Engineering an antibody Fv against CRADD

The target is death domain-containing protein CRADD isoform X2 from Dasyatidae, possibly represented here by a single domain. All structures and effects on binding are computed estimates, untested by experiment.

Target sequence: MEPKQRRILRRLRLELADQLRVEQLVQYLYQERVVSQNFLEELEAEPVSVRRTLKLLDYLPGRGPRAFAAFIESLRDEFPWLCRRLEEEERAEDEPEPPEDGLLWLTYKTRL

Starting design: VH: EVQLVQSGAEVKKPGASVKVSCKASGYTFTAKYMYWVRQAPGQGLEWIGEIDPLTGRTNFNEKFKSRATLTVDTSTSTAYLELSSLRSEDTAVYYCARGPDSDYWGQGTLVTVSS VL: DIQMTQSPSSLSASVGDRVTITCKASQNILNPVAWFQQKPGKAPKGLIRSASTLQSGVPSRFSGSGSGTDFTLTISSLQPEDFATYYCQQSYSSSLTFGQGTKVEIK

Structure prediction before any mutation:
């Protein structure tokens, strides 16, 4: 997964956790070989919907260069507003994060 | 700055078609969905449809699906709404609006349908 | 299609009043709800997205809340420039719909 795509998932993490029901996505993601059978079993063992969503979001970055596009496509029918949101975020220019208040900002800033 | 500049007002007869343009500037045109909304005089907002400028994919309000066509010209960063078989109740101000969540709007285009 | 029903259709209020406008969805739609302000003769202006997120440049006296079927726009202290018509909009489905609008008038 590309660095920009990882940043988008991090930036939208709470919005996605609040809105997704991942059980509607996982069969498509399995078909596209983005999720494994073991991962499906781990999800089914998690009773809390928000935690199932977070598990998927933590899993996707390690699933190859097509994982983000497959995730977007899995949303199109049942979560069209999230599909549009992610499409627009990926197509936007990747701007530097604004300065954080605190000491760590100096180590992350590379331009402005 | 982001701007959406629409074509001028039009007067049409019933049964005709109208094509409203929306020229975008200040952002990457293919990065954001374009929405179309209308407002009849003294009435509320009515969503017509949307287009993804990158893929050409559209979704419509069922009320307009048979009469509305949404297109884009990416070389001029311009979106178009064409509405056919016009009736007097199609008299309205037509707006384009940019995603996400319609954060920028065109100035509106008055279309008047009268005999 | 998902219907969005606003209440009230109109209200009269004074500068400084707290104003609450509600929007009810015909089914559970989570929280992809936006709010817009429109003044006569002008295009609408976005205020709120995703039920509660303020759009850039919108004064902090505006706030939104809700999830599921019931959504609220609140103006904590009404200002002279806030007399306008307000609309909610759902983007939960691929067919977006607006509420019928709420006109806020000076008392």

Numbering is sequential along each chain. Antibody residues are marked HC (heavy chain) or LC (light chain), and unmarked residues belong to the target.

The Fv sits on a highly charged helical surface. HC Tyr33 lies against Arg84, Glu87 and Glu88, and HC Lys32 and HC Pro100 also touch Glu88. HC Glu50 forms a salt bridge with Arg84, as HC Asp52 does with Arg91. LC Leu30, LC Pro32 and LC Tyr92 gather around Trp81, while LC Asn31 hydrogen-bonds to Asp18 and Gln19. Each design is made from the parent sequence, meaning the best one so far.

1. Changing LC serine 93 to leucine gives a predicted loss in affinity. Serine only grazes Pro80 and Arg84, whereas leucine rests against Glu78. The backbone hydrogen bond between LC Ser91 and Arg84 disappears, as does the contact of LC Ser94 with Pro80, suggesting that the added bulk displaces the loop.

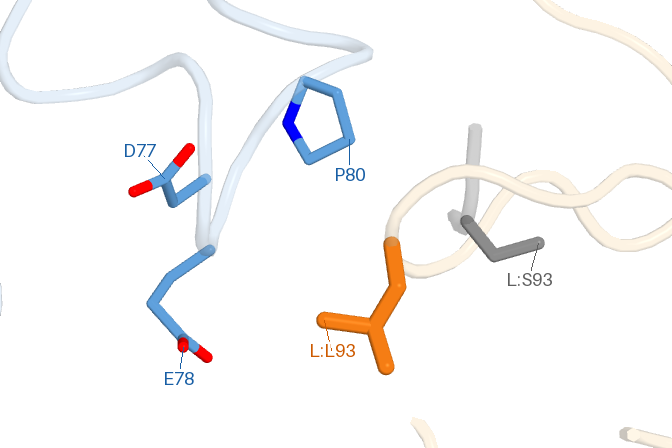
LC serine 93 to leucine, with the old side chain gray, the new one orange, and target Asp77, Glu78 and Pro80 blue. Only one of the repeated predictions is pictured each time, with dashes for its possible hydrogen bonds; a bond that most other predictions lack is treated as absent in the text.

2. With HC proline 100 changed to phenylalanine, computed affinity is far higher. Proline touches Glu88, but phenylalanine lies against Trp81, Arg84 and Arg85 and gains a backbone hydrogen bond with Glu88. Broader packing and the backbone NH that proline lacks plausibly outweigh the loss of the bond between LC Ser91 and Arg84. This becomes the parent sequence.

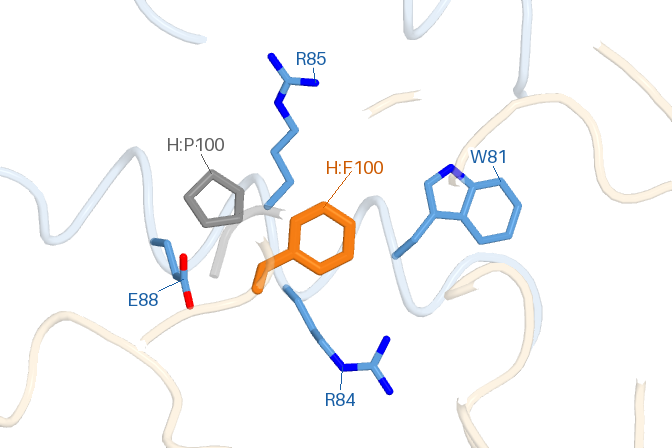
HC proline 100 to phenylalanine, beside target Trp81, Arg84, Arg85 and Glu88.

3. The design changing HC lysine 32 to tyrosine is expected to grip the target less tightly. Both residues touch Glu88, but in the current parent lysine also forms a salt bridge with it. A neutral ring apparently cannot replace that attraction, so lysine stays.

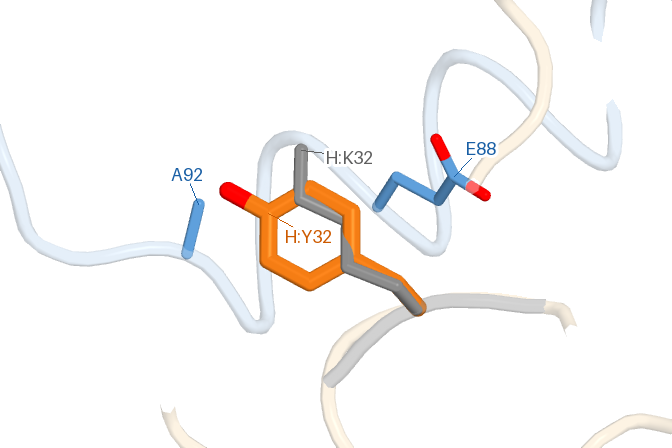
HC lysine 32 to tyrosine, beside target Glu88 and Ala92.

4. Modeled with LC serine 50 changed to tyrosine, the Fv seems no different as a binder. Serine scarcely reaches Glu15, while tyrosine hydrogen-bonds to it and lies against both Glu15 and Trp81. The cost of stripping water from the glutamate may cancel the gain, and the change is dropped.

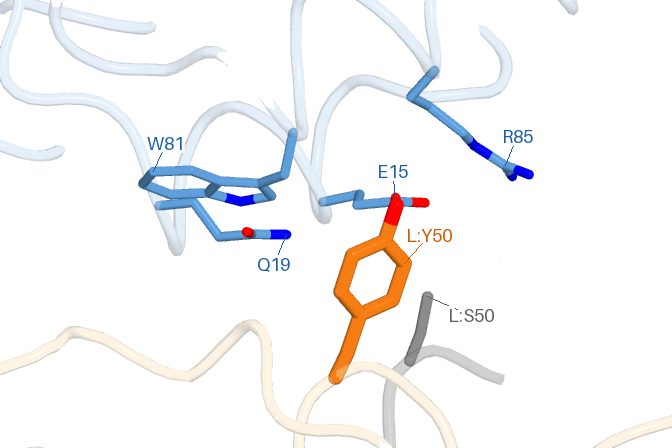
LC serine 50 to tyrosine, beside target Glu15, Gln19, Trp81 and Arg85.

5. Judged against the parent sequence, changing HC serine 102 to methionine gives a firmer predicted hold. Neither residue makes steady contact with the target, and HC Glu50 stops packing against Arg84, so the contacts do not explain the gain. Methionine is carried forward.

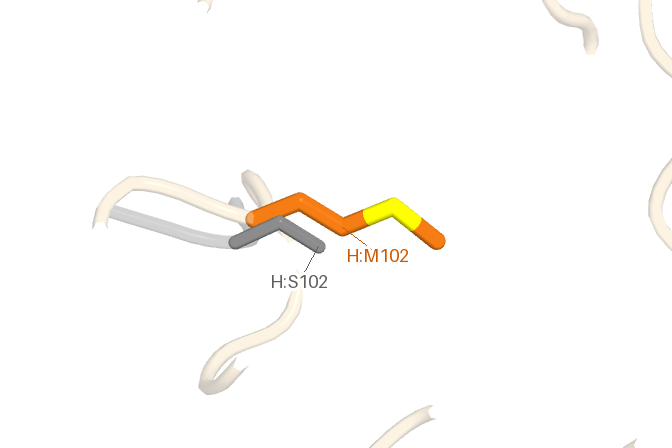
HC serine 102 to methionine, with no target residue near enough to draw.

6. When HC phenylalanine 100 changes to isoleucine, predicted binding is preserved. In this parent, phenylalanine contacts Arg85 and Glu88. Isoleucine keeps both, along with the backbone hydrogen bond, and adds Arg84. An aromatic ring therefore seems unnecessary, but without a gain the parent sequence stands.

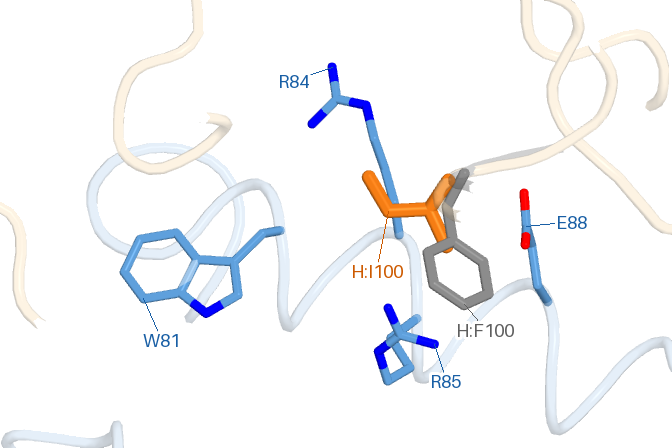
HC phenylalanine 100 to isoleucine, beside target Trp81, Arg84, Arg85 and Glu88.

7. Changing LC serine 94 to arginine makes no real difference to computed affinity. Serine brushes Pro80 and Arg84, and arginine settles against Pro80. This contact may be too modest to repay the ordering of a long, flexible side chain. Serine remains.

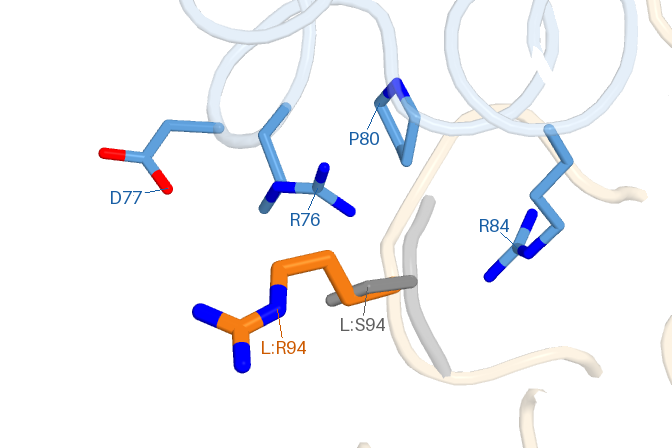
LC serine 94 to arginine, beside target Arg76, Asp77, Pro80 and Arg84.

8. With HC phenylalanine 100 changed to leucine, predicted affinity is similar. Packing shifts from Arg85 and Glu88 to Trp81, Arg84 and Arg85, while the backbone bond with Glu88 persists. Phenylalanine stays, although all three hydrophobic replacements for proline appear to do the same job.

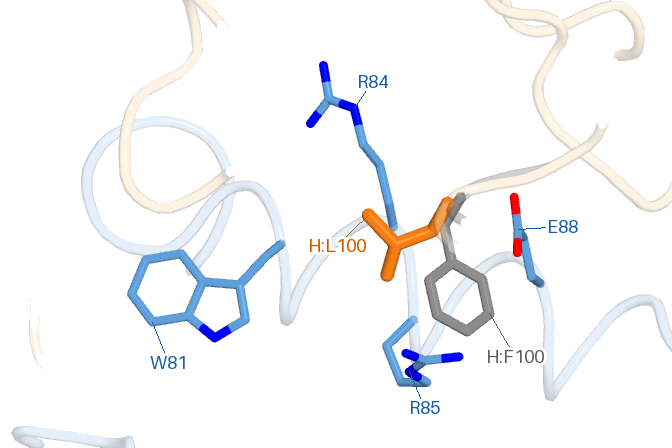
HC phenylalanine 100 to leucine, beside target Trp81, Arg84, Arg85 and Glu88.

9. The design changing LC tyrosine 92 to leucine is expected to grip less tightly. Leucine still touches Trp81, and HC Glu50 regains its packing against Arg84, but LC Asn31 loses its hydrogen bond to Gln19. A flat ring may fit the tryptophan better than a branched chain does, and tyrosine is kept.

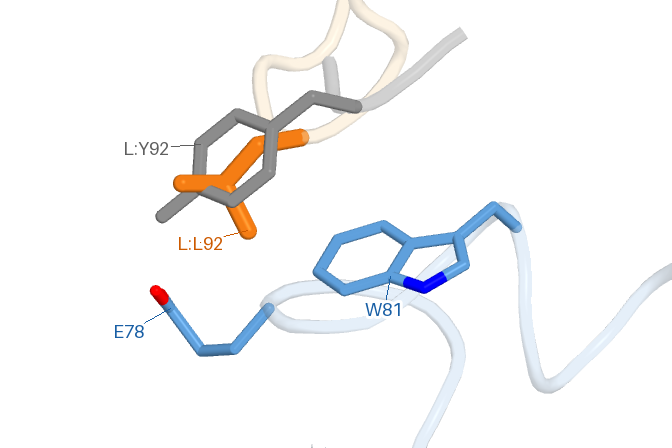
LC tyrosine 92 to leucine, beside target Glu78 and Trp81.

10. Modeled with LC leucine 96 changed to valine, the Fv seems to bind about equally well. Leucine only skims Arg84, and the shorter valine has no steady target contact, so little appears to depend on that touch. The parent sequence is unchanged.

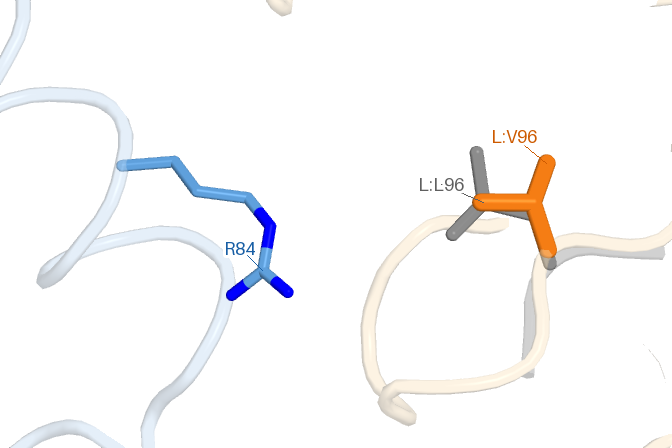
LC leucine 96 to valine, beside target Arg84.

11. Relative to the parent sequence, changing HC aspartate 52 to glutamine gives a far looser predicted hold. Aspartate forms a salt bridge with Arg91 despite lying near the like-charged Glu87. Glutamine removes that repulsion and hydrogen-bonds to Glu87, but gives up the bridge, which appears to be worth much more. Aspartate stays.

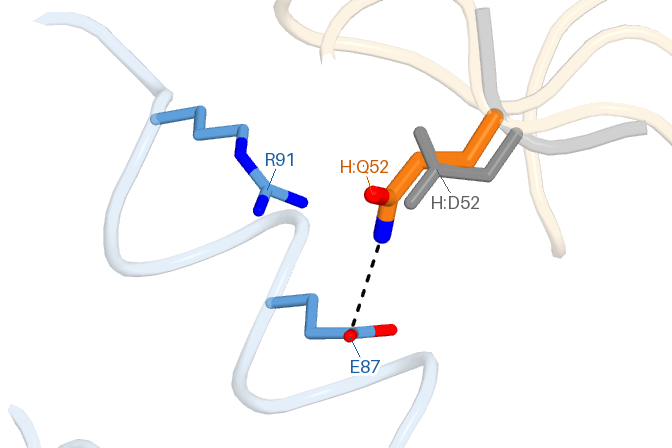
HC aspartate 52 to glutamine, beside target Glu87 and Arg91.

12. When LC serine 50 changes to proline, modeled binding is preserved. A marginal contact with Glu15 gives way to a backbone hydrogen bond with Arg85, while HC Lys32 loses its salt bridge with Glu88. These effects may offset each other, and proline is not adopted.

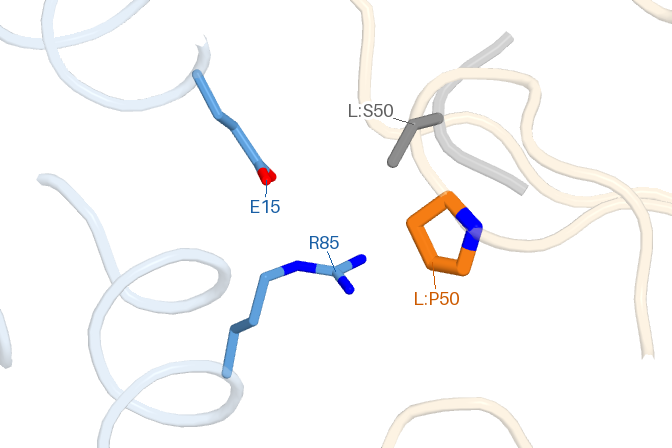
LC serine 50 to proline, beside target Glu15 and Arg85.

13. Changing LC tyrosine 92 to isoleucine brings a predicted loss in affinity. As with leucine, contact with Trp81 survives and HC Glu50 packs against Arg84 again. This time no hydrogen bond to Gln19 is lost, which points to the missing tyrosine ring as the common cause. Tyrosine remains.

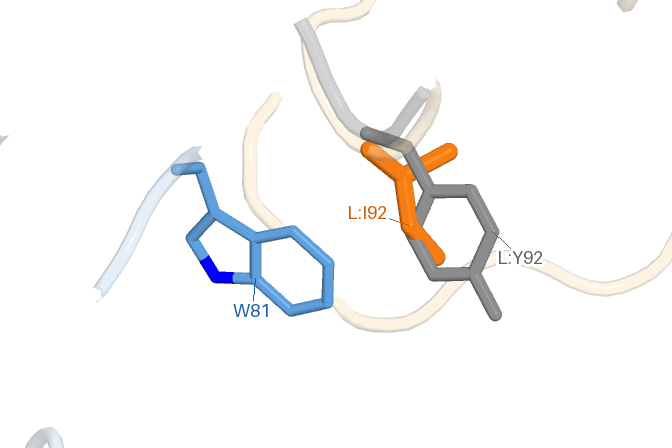
LC tyrosine 92 to isoleucine, beside target Trp81.

14. With LC serine 93 changed to arginine, computed affinity is lower. Serine hardly reaches Pro80, whereas arginine contacts Glu78, Pro80 and Trp81 and forms a salt bridge with Glu78. HC Glu50 also regains its packing against Arg84. These gains do not explain the result, but the earlier loss with leucine suggests that bulk is unwelcome here. Serine is kept.

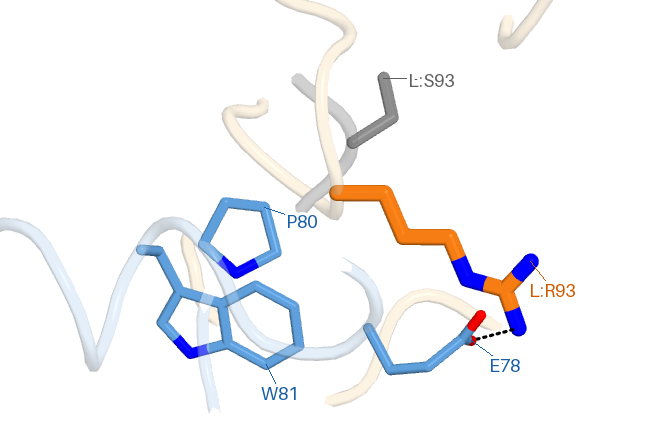
LC serine 93 to arginine, beside target Glu78, Pro80 and Trp81.

15. The design changing HC tyrosine 33 to proline is expected to grip far less tightly. Tyrosine spans Arg84, Glu87 and Glu88, with a hydrogen bond to Glu87 and a backbone bond with Glu88. Proline keeps only the packing against Glu88, and HC Lys32 stops packing there. Losing the aromatic ring, hydroxyl and backbone NH together probably accounts for the large drop. The change is discarded.

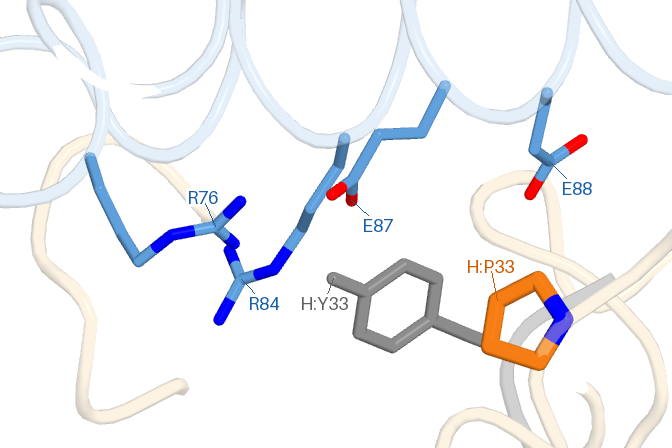
HC tyrosine 33 to proline, beside target Arg76, Arg84, Glu87 and Glu88.

16. Modeled with LC proline 32 changed to glutamine, the Fv seems a stronger binder. Both residues rest against Trp81, so the contacts offer no clear reason, although a less constrained backbone might let the loop settle better. Glutamine joins the parent sequence.

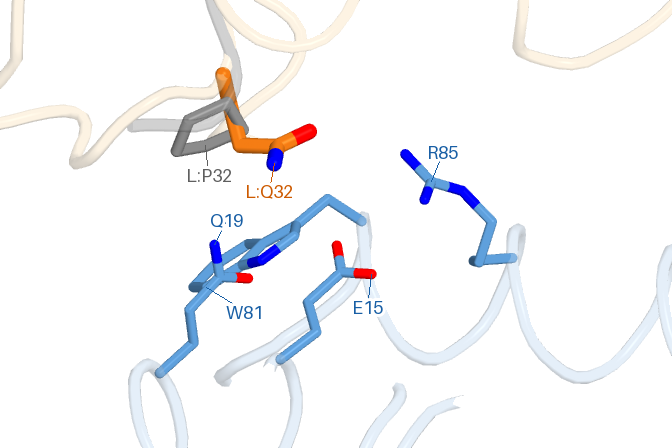
LC proline 32 to glutamine, beside target Glu15, Gln19, Trp81 and Arg85.

17. Against this new parent, changing LC serine 94 to arginine leaves the predicted hold neither firmer nor looser. Where serine grazes Pro80, arginine packs against it and forms a salt bridge with Asp77, and LC Ser91 recovers its backbone bond with Arg84. The added contacts may again merely repay the cost of ordering arginine. Serine stays.

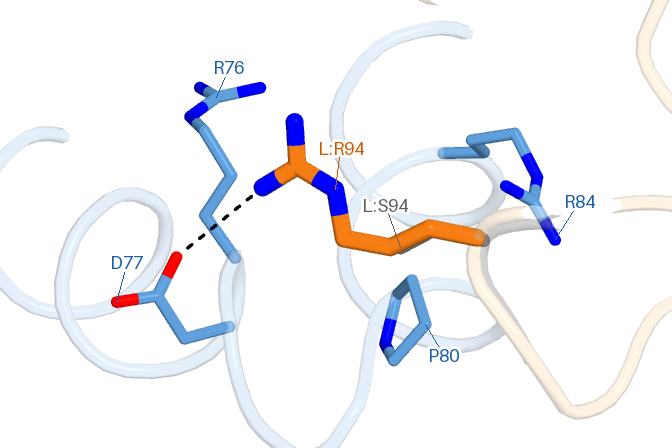
LC serine 94 to arginine, beside target Arg76, Asp77, Pro80 and Arg84.

The best sequence is design 16, which combines HC proline 100 to phenylalanine, HC serine 102 to methionine and LC proline 32 to glutamine. It is predicted to bind far better than the starting design, and its interface is modeled with confidence.

Final design: VH: EVQLVQSGAEVKKPGASVKVSCKASGYTFTAKYMYWVRQAPGQGLEWIGEIDPLTGRTNFNEKFKSRATLTVDTSTSTAYLELSSLRSEDTAVYYCARGFDMDYWGQGTLVTVSS VL: DIQMTQSPSSLSASVGDRVTITCKASQNILNQVAWFQQKPGKAPKGLIRSASTLQSGVPSRFSGSGSGTDFTLTISSLQPEDFATYYCQQSYSSSLTFGQGTKVEIK

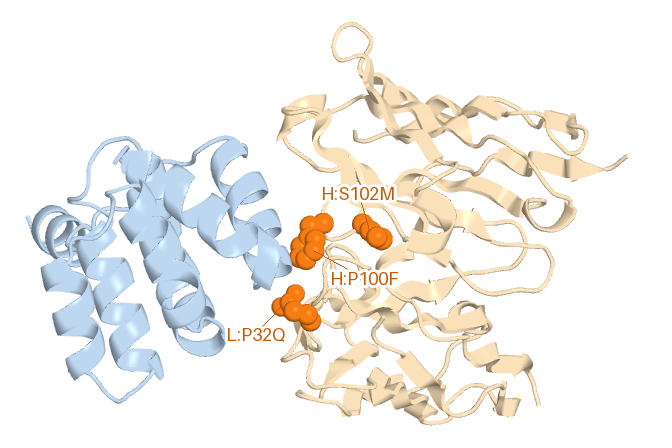
The final complex, with the target pale blue, the binder pale orange and the changed side chains as orange spheres.

The predictions favor a binder that covers the helix from Trp81 to Arg91 and answers its charges. On the heavy chain, this means tyrosine at HC 33, aspartate at HC 52 facing Arg91, and lysine at HC 32 facing Glu88. HC Glu50 pairs with Arg84, though it is never varied. HC 100 does best with a sizable hydrophobic residue whose backbone can bond with Glu88, and phenylalanine, isoleucine and leucine serve about equally. Around Trp81, the models prefer tyrosine at LC 92 and glutamine over proline at LC 32. Methionine at HC 102 also helps, presumably indirectly.

The predictions disfavor neutral replacements for HC Asp52 or HC Lys32, proline at HC 33 or HC 100, branched aliphatic residues at LC 92, and bulk in place of LC Ser93. LC 50, LC 94 and LC 96 tolerate the changes tried but gain nothing from them, even where new contacts form.